Q: The target is a DUF2283 domain-containing protein from a Chloroflexota bacterium, possibly just one domain of it. The site spans several strands and their neighboring loops, and the binder is a nanobody, numbered sequentially along its chain.

Target: MMVRYDREADAAYVYVSGPIPDGGVAYTEDVSVRGYYERGIDYDAEDRILGYEFLNVSRGVDLSDLPHRDELATLFAERGIRVLGGVEGA

Starting nanobody: QVQLVESGGGLVQAGDSLRLACAASGITSNILLMGWFRQAPGKEREYIARISVSFGSEYYADSVKGRYTISRDNAKNTAYLQMNSLKPEDTANYYCAAFAKGYYVSGSEDYDYWGQGTQVTVSS

Predicted complex (target, then binder):
């Protein structure tokens, strides 16, 4: 699992299993939280997960209810990307 | 394979507005972001703004916040940069770029595809 993080654009893309061929993403599921933790799941034509889109990353990334949540948390911790602890400031 | 073509550059007066367009063609289904950069003579290339293809989410460099607006027409695969209250300091060659989801991208560039640029000149 590999992450490509563009700090200037405040965006990250996670590749789940490796490179994605041209045209390999068949569709993206919008799994954004509360309209401002924008996140997406990219699938192939056989509904396999290819990758994850994360926007506005400097706000912290919400990983709740995602497939691969634990792997994503480990990856983001290694890269210094802040992961929201769920009910912060509740 | 994505091709990007910028248009809408030109010579304007300080305080004027200008709208740039970037038309994308080819295999556009894997584009994550469309963005704008600029480069003035003798300076490094500067990030301006990007828009998410999936969500329309906008992000701006502090230098242009409040003056520039990025937008996208999904049906035309075209991103727009609306530039208001232009200053002589905005004079530069403006480049469109696309961040793709494809296989591994070269390590030194954040964006995979680049246009040839369109010149914007703001006279005082």
């Amino acid at each position: 699992m590999m992450v490509r993080y563009d700090r200037e654009a405040d965006a990250a893309y996670v590749y789940v299993s490796g490179p994605i061929p041209d045209g390999g993403v068949a569709y993206t599921e919008d799994v954004s939280v509360r309209g401002y933790y924008e996140r997406g799941i990219d699938y192939d034509a056989e509904d396999r997960i290819l990758g994850y889109e994360f926007l506005n990353v400097s706000r912290g990334v919400d990983l709740s209810d995602l497939p691969h949540r634990d792997e994503l948390a480990t990856l983001f911790a290694e890269r210094g990307i802040r992961v929201l602890g769920g009910v912060e400031g509740a | 394979q994505v091709q990007l073509v910028e248009s809408g550059g030109g010579l304007v007066q300080a305080g004027d507005s200008l709208r740039l367009a970037c038309a994308a063609s080819g295999i556009t289904s894997n584009i994550l972001l469309m963005g704008w950069f600029r480069q003035a003579p003798g300076k490094e290339r500067e990030y301006i703004a990007r828009i998410s293809v999936s969500f329309g989410s906008e992000y701006y460099a502090d230098s242009v916040k409040g003056r520039y607006t990025i937008s996208r027409d999904n049906a035309k695969n075209t991103a727009y940069l609306q530039m208001n209250s232009l200053k002589p300091e905005d004079t530069a060659n403006y480049y469109c770029a696309a961040f793709a989801k494809g296989y591994y991208v070269s390590g030194s560039e954040d964006y995979d595809y680049w246009g040839q640029g369109t010149q914007v000149t703001v006279s005082s």

How do they meet?

A: Every structure and every gain, loss or tie here is a computational estimate, not a measurement. CDR1 lies by target Tyr13 and Pro21, CDR2 by target Ala9 and Leu55, and CDR3 reaches target Arg4, Asp42 and Glu53. Each step modifies the template, the best nanobody so far.

Q: What does p.Val105Asn do?

A: It ties with the template in silico. In CDR3, Val105 has no steady contact, and Asn only grazes target Arg4. Binder Tyr111 gains a hydrogen bond to target Asp6, without evident benefit.

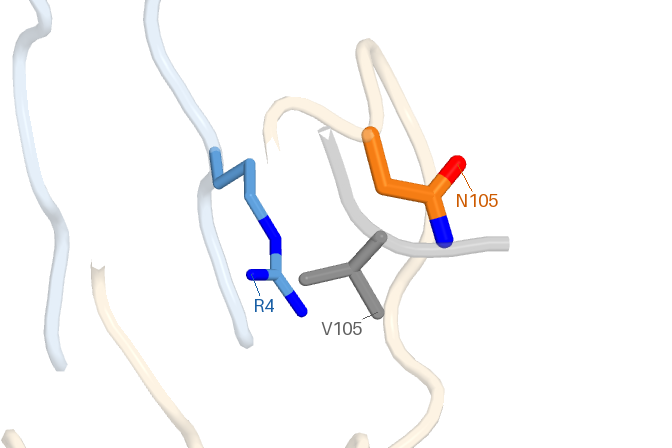
The change p.Val105Asn beside target Arg4, with old side chains gray, new ones orange and target residues blue. Dashes in these pictures mark polar contacts in a single prediction; the text goes by what most predictions agree on, which may be fewer bonds.

Q: And p.Arg50Lys, in CDR2?

A: It underperforms in silico. Arg50 hydrogen-bonds to the backbone of target Ala9 and Asp10; Lys keeps the charge but bonds only to Ala9. Binder contacts with target Ala11, Tyr13 and Leu55 also slip, so the cost may lie beyond that bond.

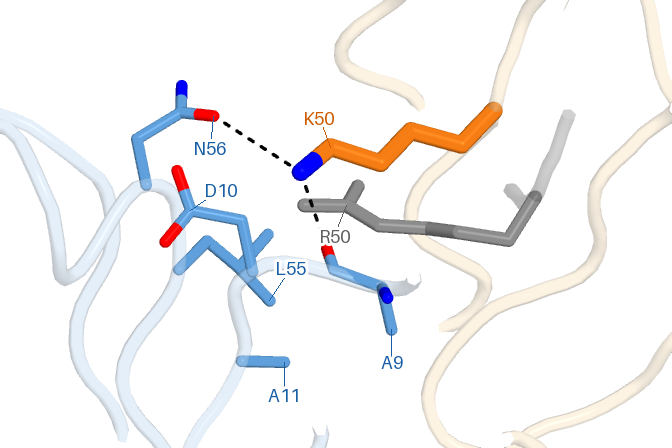
The change p.Arg50Lys with target Ala9, Asp10 and Ala11.

Q: How about p.Lys101Thr + p.Tyr104Phe + p.Val105Tyr?

A: This CDR3 set underperforms by a wide margin in silico. Lys101 forms salt bridges with target Asp42 and Glu53. Thr stays against target Tyr13 and bonds to Tyr15 through its backbone, but offers the acids no charge. Phe104 extends from target Met2 to Gly18 and Pro19, while Tyr105 brushes Met2. The lost bridges are a plausible cause, though not isolated.

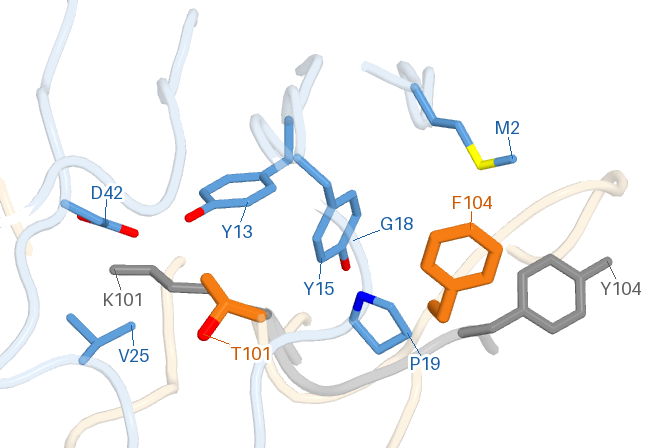
The changes p.Lys101Thr and p.Tyr104Phe with target Met2, Tyr13, Pro19 and Asp42.

Q: What comes of p.Asn30Trp + p.Arg50Phe + p.Asp110Tyr?

A: In silico, it underperforms heavily. In CDR1, Trp30 trades a hydrogen bond to the backbone of target Pro21 for broad contact from Ile20 to Val25. Phe50 loses hold of target Ala9 and Asp10, and Tyr110 of target Arg4 and Asp6. Added aromatic surface apparently does not repay those losses.

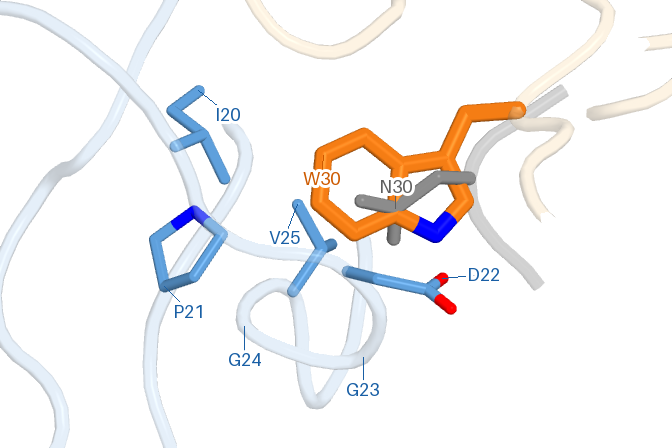
The change p.Asn30Trp with the target loop from Ile20 to Val25.

Q: What about p.Ser54Gln + p.Ser57His + p.Lys101Phe?

A: It underperforms severely in silico. The template's Ser54 and Ser57 hydrogen-bond to target Glu53 and Glu38, and its Lys101 pairs with target Asp42 and Glu53. All these partners of acids change together, but no reliable binding arrangement emerges, so new contacts cannot explain the drop.

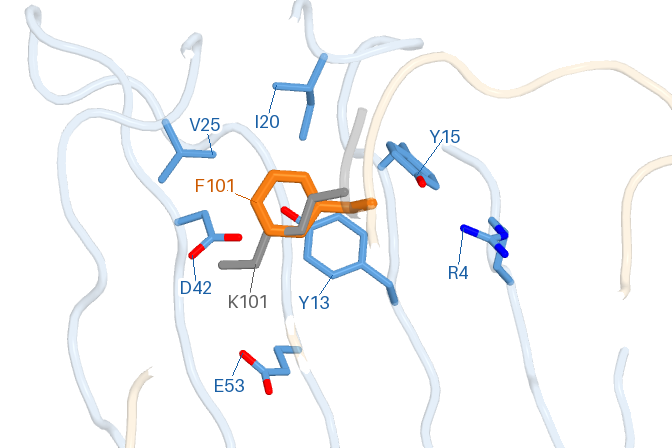
The change p.Lys101Phe with target Tyr13, Asp42 and Glu53.

Q: How does p.Leu32Met fare?

A: It outperforms the template in silico and replaces it. Like Leu, this CDR1 Met rests against target Tyr13 and Glu53. Binder Phe99 now also meets target Tyr13, while binder Leu33 leaves target Ala11. The flexible, unbranched side chain may let the binder settle better around the tyrosine ring.

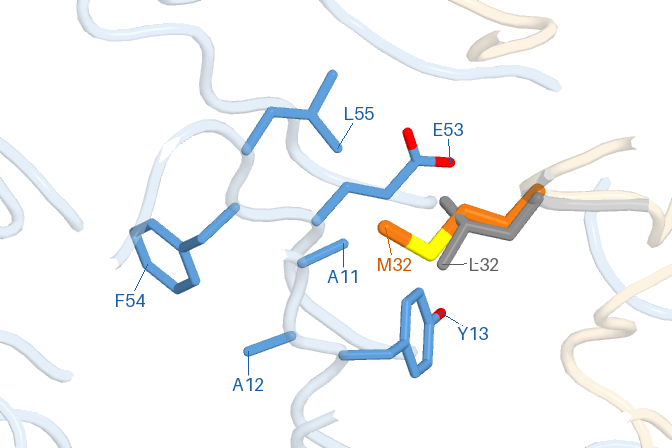
The change p.Leu32Met with target Tyr13, Glu53 and Leu55.

Q: And p.Glu109Ser?

A: The result is level in silico, so the template stays. Glu109 in CDR3 has no lasting contact. Ser adds a backbone hydrogen bond to target Arg4, but an extra bond need not mean a better design.

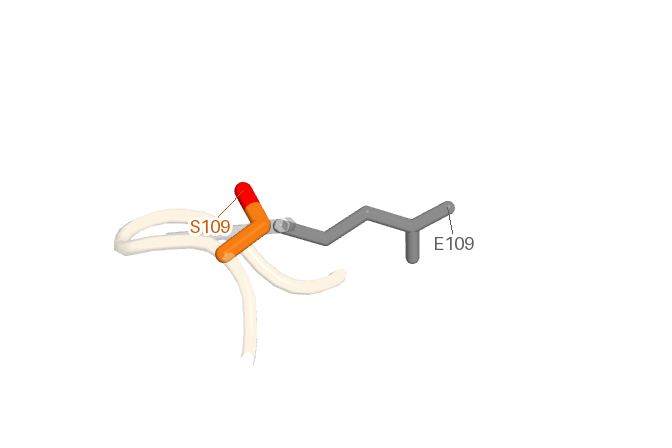
The change p.Glu109Ser, with no target residue near enough to draw.

Q: What happens with p.Tyr104Glu?

A: It matches the template in silico and is not kept. Tyr104 lies against target Met2 and Arg4, whereas Glu holds nothing steadily. Binder Leu33 regains target Ala11. The ring's contacts seem dispensable here.

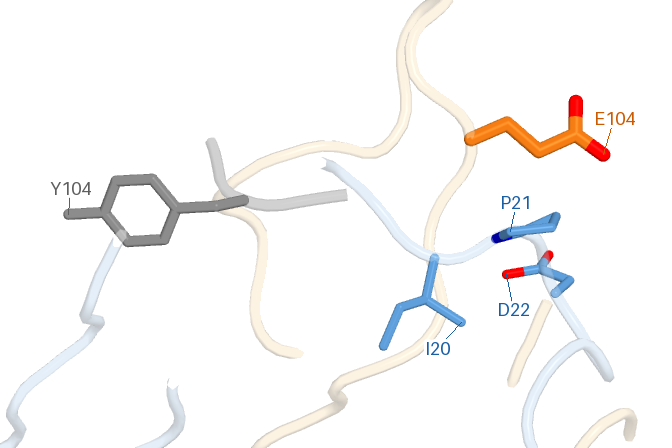
The change p.Tyr104Glu near target Ile20, Pro21 and Asp22, with the old binder laid onto the new pose.

Q: And p.Ser29Asn + p.Phe55Asp + p.Asp112Glu?

A: This underperforms sharply in silico. In the template, Ser29 skims target Gly23 and Val25, Asp112 pairs with target Arg4, and Phe55 nestles among target Asp30, Glu38, Arg39 and Leu55. The variant has no dependable modelled placement. Replacing a ring with a negative charge near target acids is a suspect, but only by inference.

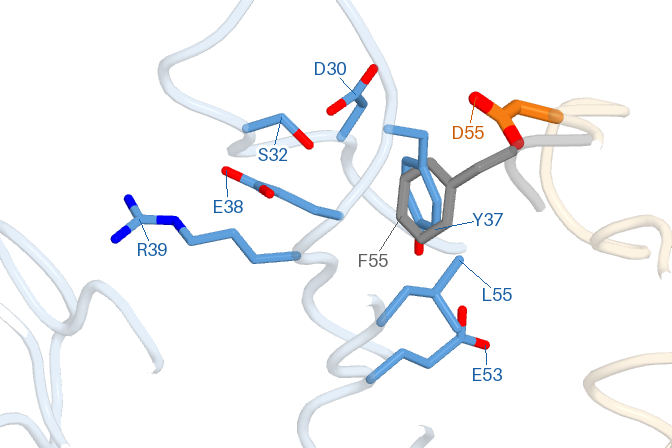
The change p.Phe55Asp with target Asp30, Glu38, Arg39 and Leu55.

Q: What of p.Ala100Asp + p.Gly102Ser + p.Glu109Ser?

A: The combination outperforms in silico and becomes the template. Ser102 hydrogen-bonds to target Asp22, and the backbone bond to target Tyr15 passes from binder Gly102 to Tyr103. Asp100 retains the backbone bond to target Arg4, despite bringing a like charge near Asp22. Ser109, like Glu before it, makes no steady contact. Since it tied alone, the other changes probably contribute, but they cannot be separated.

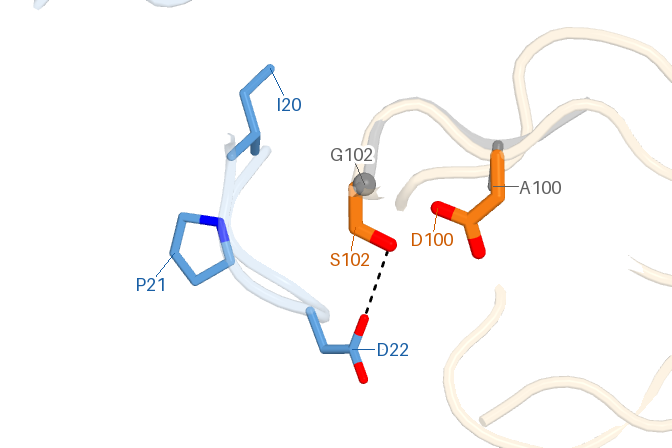
The changes p.Gly102Ser and p.Ala100Asp with target Ile20, Pro21 and Asp22.

Q: How does p.Arg50Glu + p.Ser57Asn + p.Lys101Leu do?

A: It underperforms greatly in silico. Glu50 still touches target Ala9 but loses the hydrogen bond, while Asn57 preserves the bond to target Glu38. Leu101 keeps target Tyr13 and Tyr15 but forfeits the salt bridges, and binder Ser54 lets go of target Glu53. Removing positive charge and adding negative charge probably suits this acidic surface poorly.

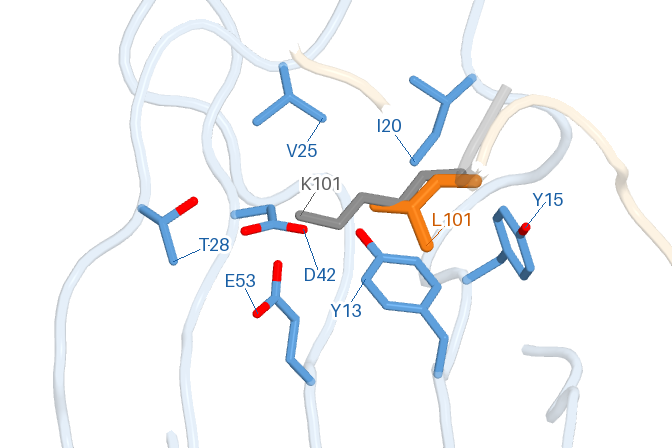
The change p.Lys101Leu with target Tyr13, Tyr15, Asp42 and Glu53.

Q: And p.Ser54Thr + p.Tyr103Asn + p.Asp110Gly?

A: It draws level in silico and is not adopted. Thr54 keeps a hydroxyl bonded to target Glu53 and adds contact with Thr28. Asn103 retains the backbone bond to target Arg4 but drops that to Tyr15. Gly110 bonds through its backbone to target Arg4, as Asp did, and also to Asp6. Gains and losses may cancel.

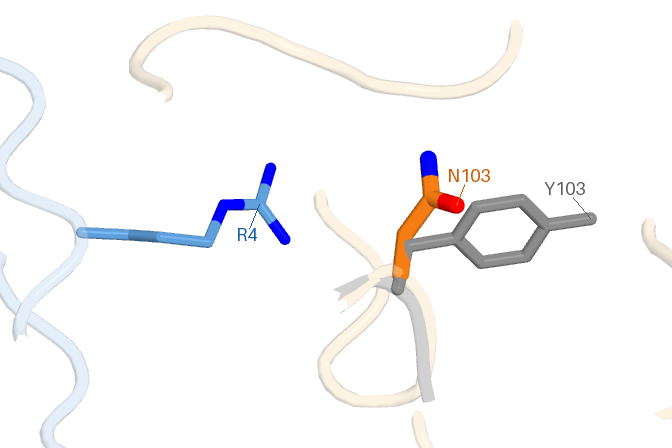
The change p.Tyr103Asn beside target Arg4.

Q: What does p.Ser29Arg + p.Met32Arg + p.Ser57Met give?

A: It underperforms badly in silico. The template has Ser29 just reaching target Gly23 and Val25, Met32 against target Tyr13 and Glu53, and Ser57 bonded to target Glu38. The variant yields no trustworthy complex, leaving the cause open. Still, adding positive charge is evidently no general recipe for this acidic site.

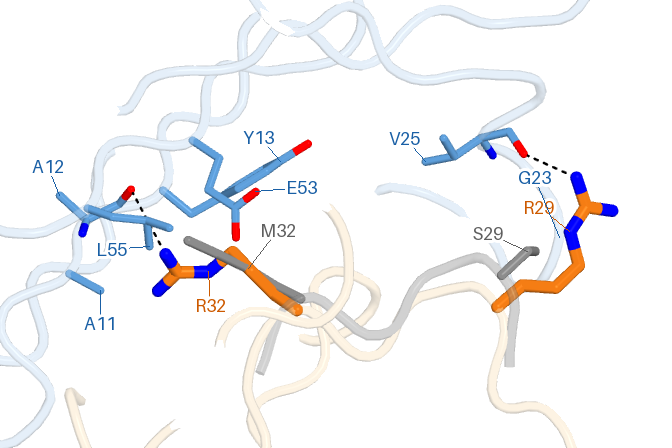
The changes p.Met32Arg and p.Ser29Arg with target Tyr13, Gly23, Val25 and Glu53.

Q: And p.Tyr103Asn + p.Asp110Gly + p.Tyr111Phe?

A: This outperforms in silico and is the new template. Asn103 and Gly110 keep their backbone bonds to target Arg4, although Asn103 again loses Tyr15. Where Tyr111 only brushes target Asp6 and Ala9, Phe sits against Ala9, a nonpolar match. The earlier tie shared the other changes, which points toward Phe111, but it also carried Thr54, so credit remains uncertain.

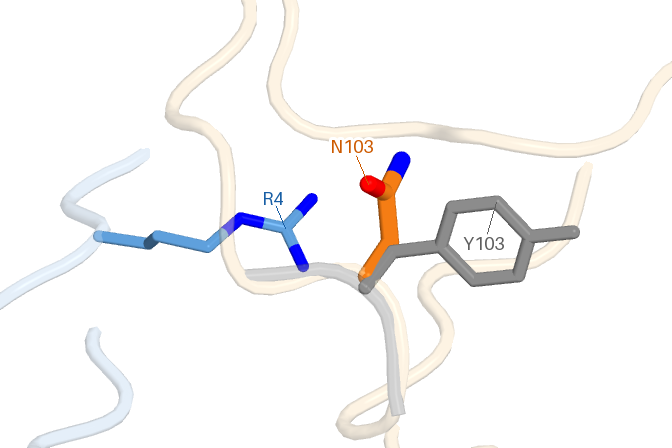
The change p.Tyr103Asn next to target Arg4.

Q: What does p.Asp112Glu do by itself?

A: It ties in silico, leaving the template unchanged. Either acid at this CDR3 position forms a salt bridge with target Arg4, so the extra length seems tolerated. Binder Gln1 gains a backbone bond to target Asp22. This tie suggests Glu112 was not the main problem in its earlier combination.

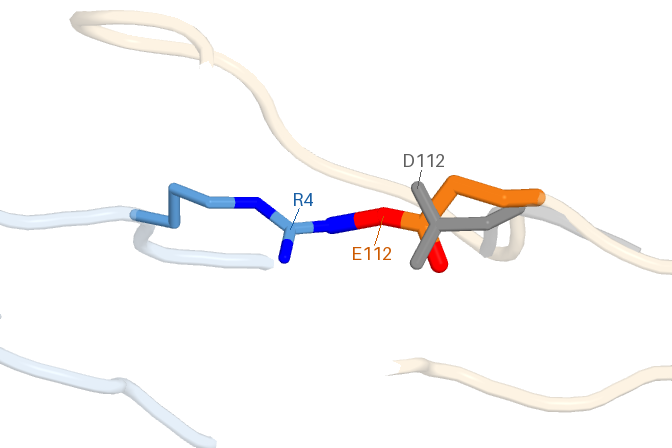
The change p.Asp112Glu beside target Arg4.

Q: How about p.Arg50Asn + p.Ser57Asn + p.Tyr59Gly?

A: It performs on a par in silico and is not carried forward. Asn50 touches target Ala9 without Arg's hydrogen bond, and Gly59 gives up Tyr's contact with target Glu8, Ala9 and Asp10. Asn57 bonds to target Glu38 and rests on Leu55, both only grazed by Ser in this template. That may compensate; either way, Arg50 is not indispensable here.

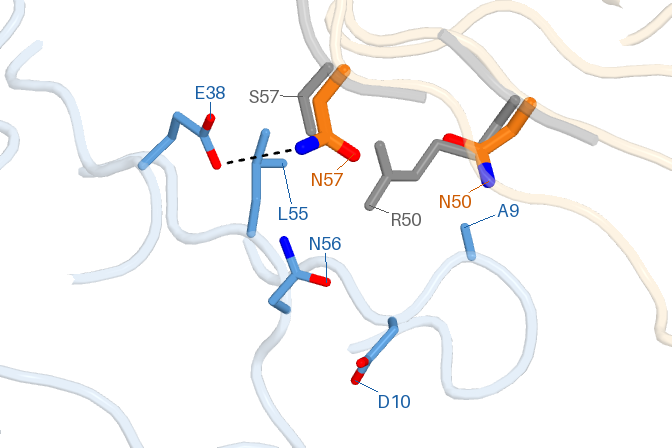
The changes p.Ser57Asn and p.Arg50Asn with target Ala9, Asp10, Glu38 and Leu55.

Q: Which design comes out best?

A: The one carrying p.Leu32Met + p.Ala100Asp + p.Gly102Ser + p.Tyr103Asn + p.Glu109Ser + p.Asp110Gly + p.Tyr111Phe. It far outperforms the start in silico, with a confidently predicted interface.

Its sequence: QVQLVESGGGLVQAGDSLRLACAASGITSNIMLMGWFRQAPGKEREYIARISVSFGSEYYADSVKGRYTISRDNAKNTAYLQMNSLKPEDTANYYCAAFDKSNYVSGSSGFDYWGQGTQVTVSS

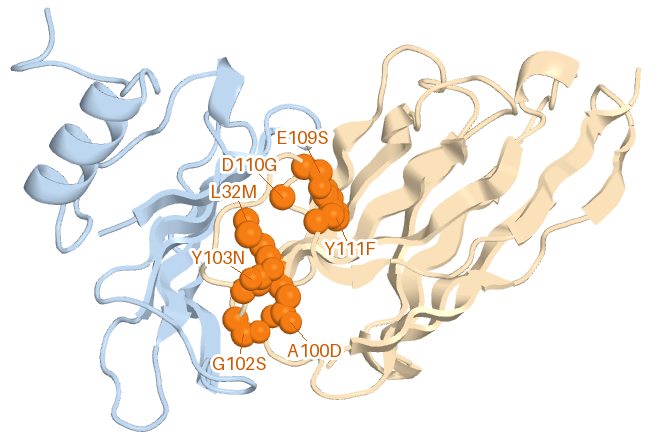
The whole final complex, with the target pale blue, the binder pale orange and side chains that differ from the start as orange spheres.

Q: What does this target want from a binder?

A: The predictions favor Lys101 facing target Asp42 and Glu53, a small hydroxyl side chain at binder position 54 for target Glu53, and Asp or Glu at 112 for target Arg4. CDR3 also holds Arg4 through backbone bonds, which tolerate several side chains.

Around these, they favor flexible, nonpolar Met32 against target Tyr13 and the retained Phe55 ring by target Leu55. Ser102 for target Asp22 and Phe111 for target Ala9 belong to improved combinations, without individual proof. Binder positions 104, 105 and 109 look more permissive.

They disfavor Lys at binder position 50. They also argue against uncharged residues at 101, Asp at 55, Arg at 32, and Phe or Glu at 50, although those appear only in combinations. More contact alone brings no reliable predicted gain.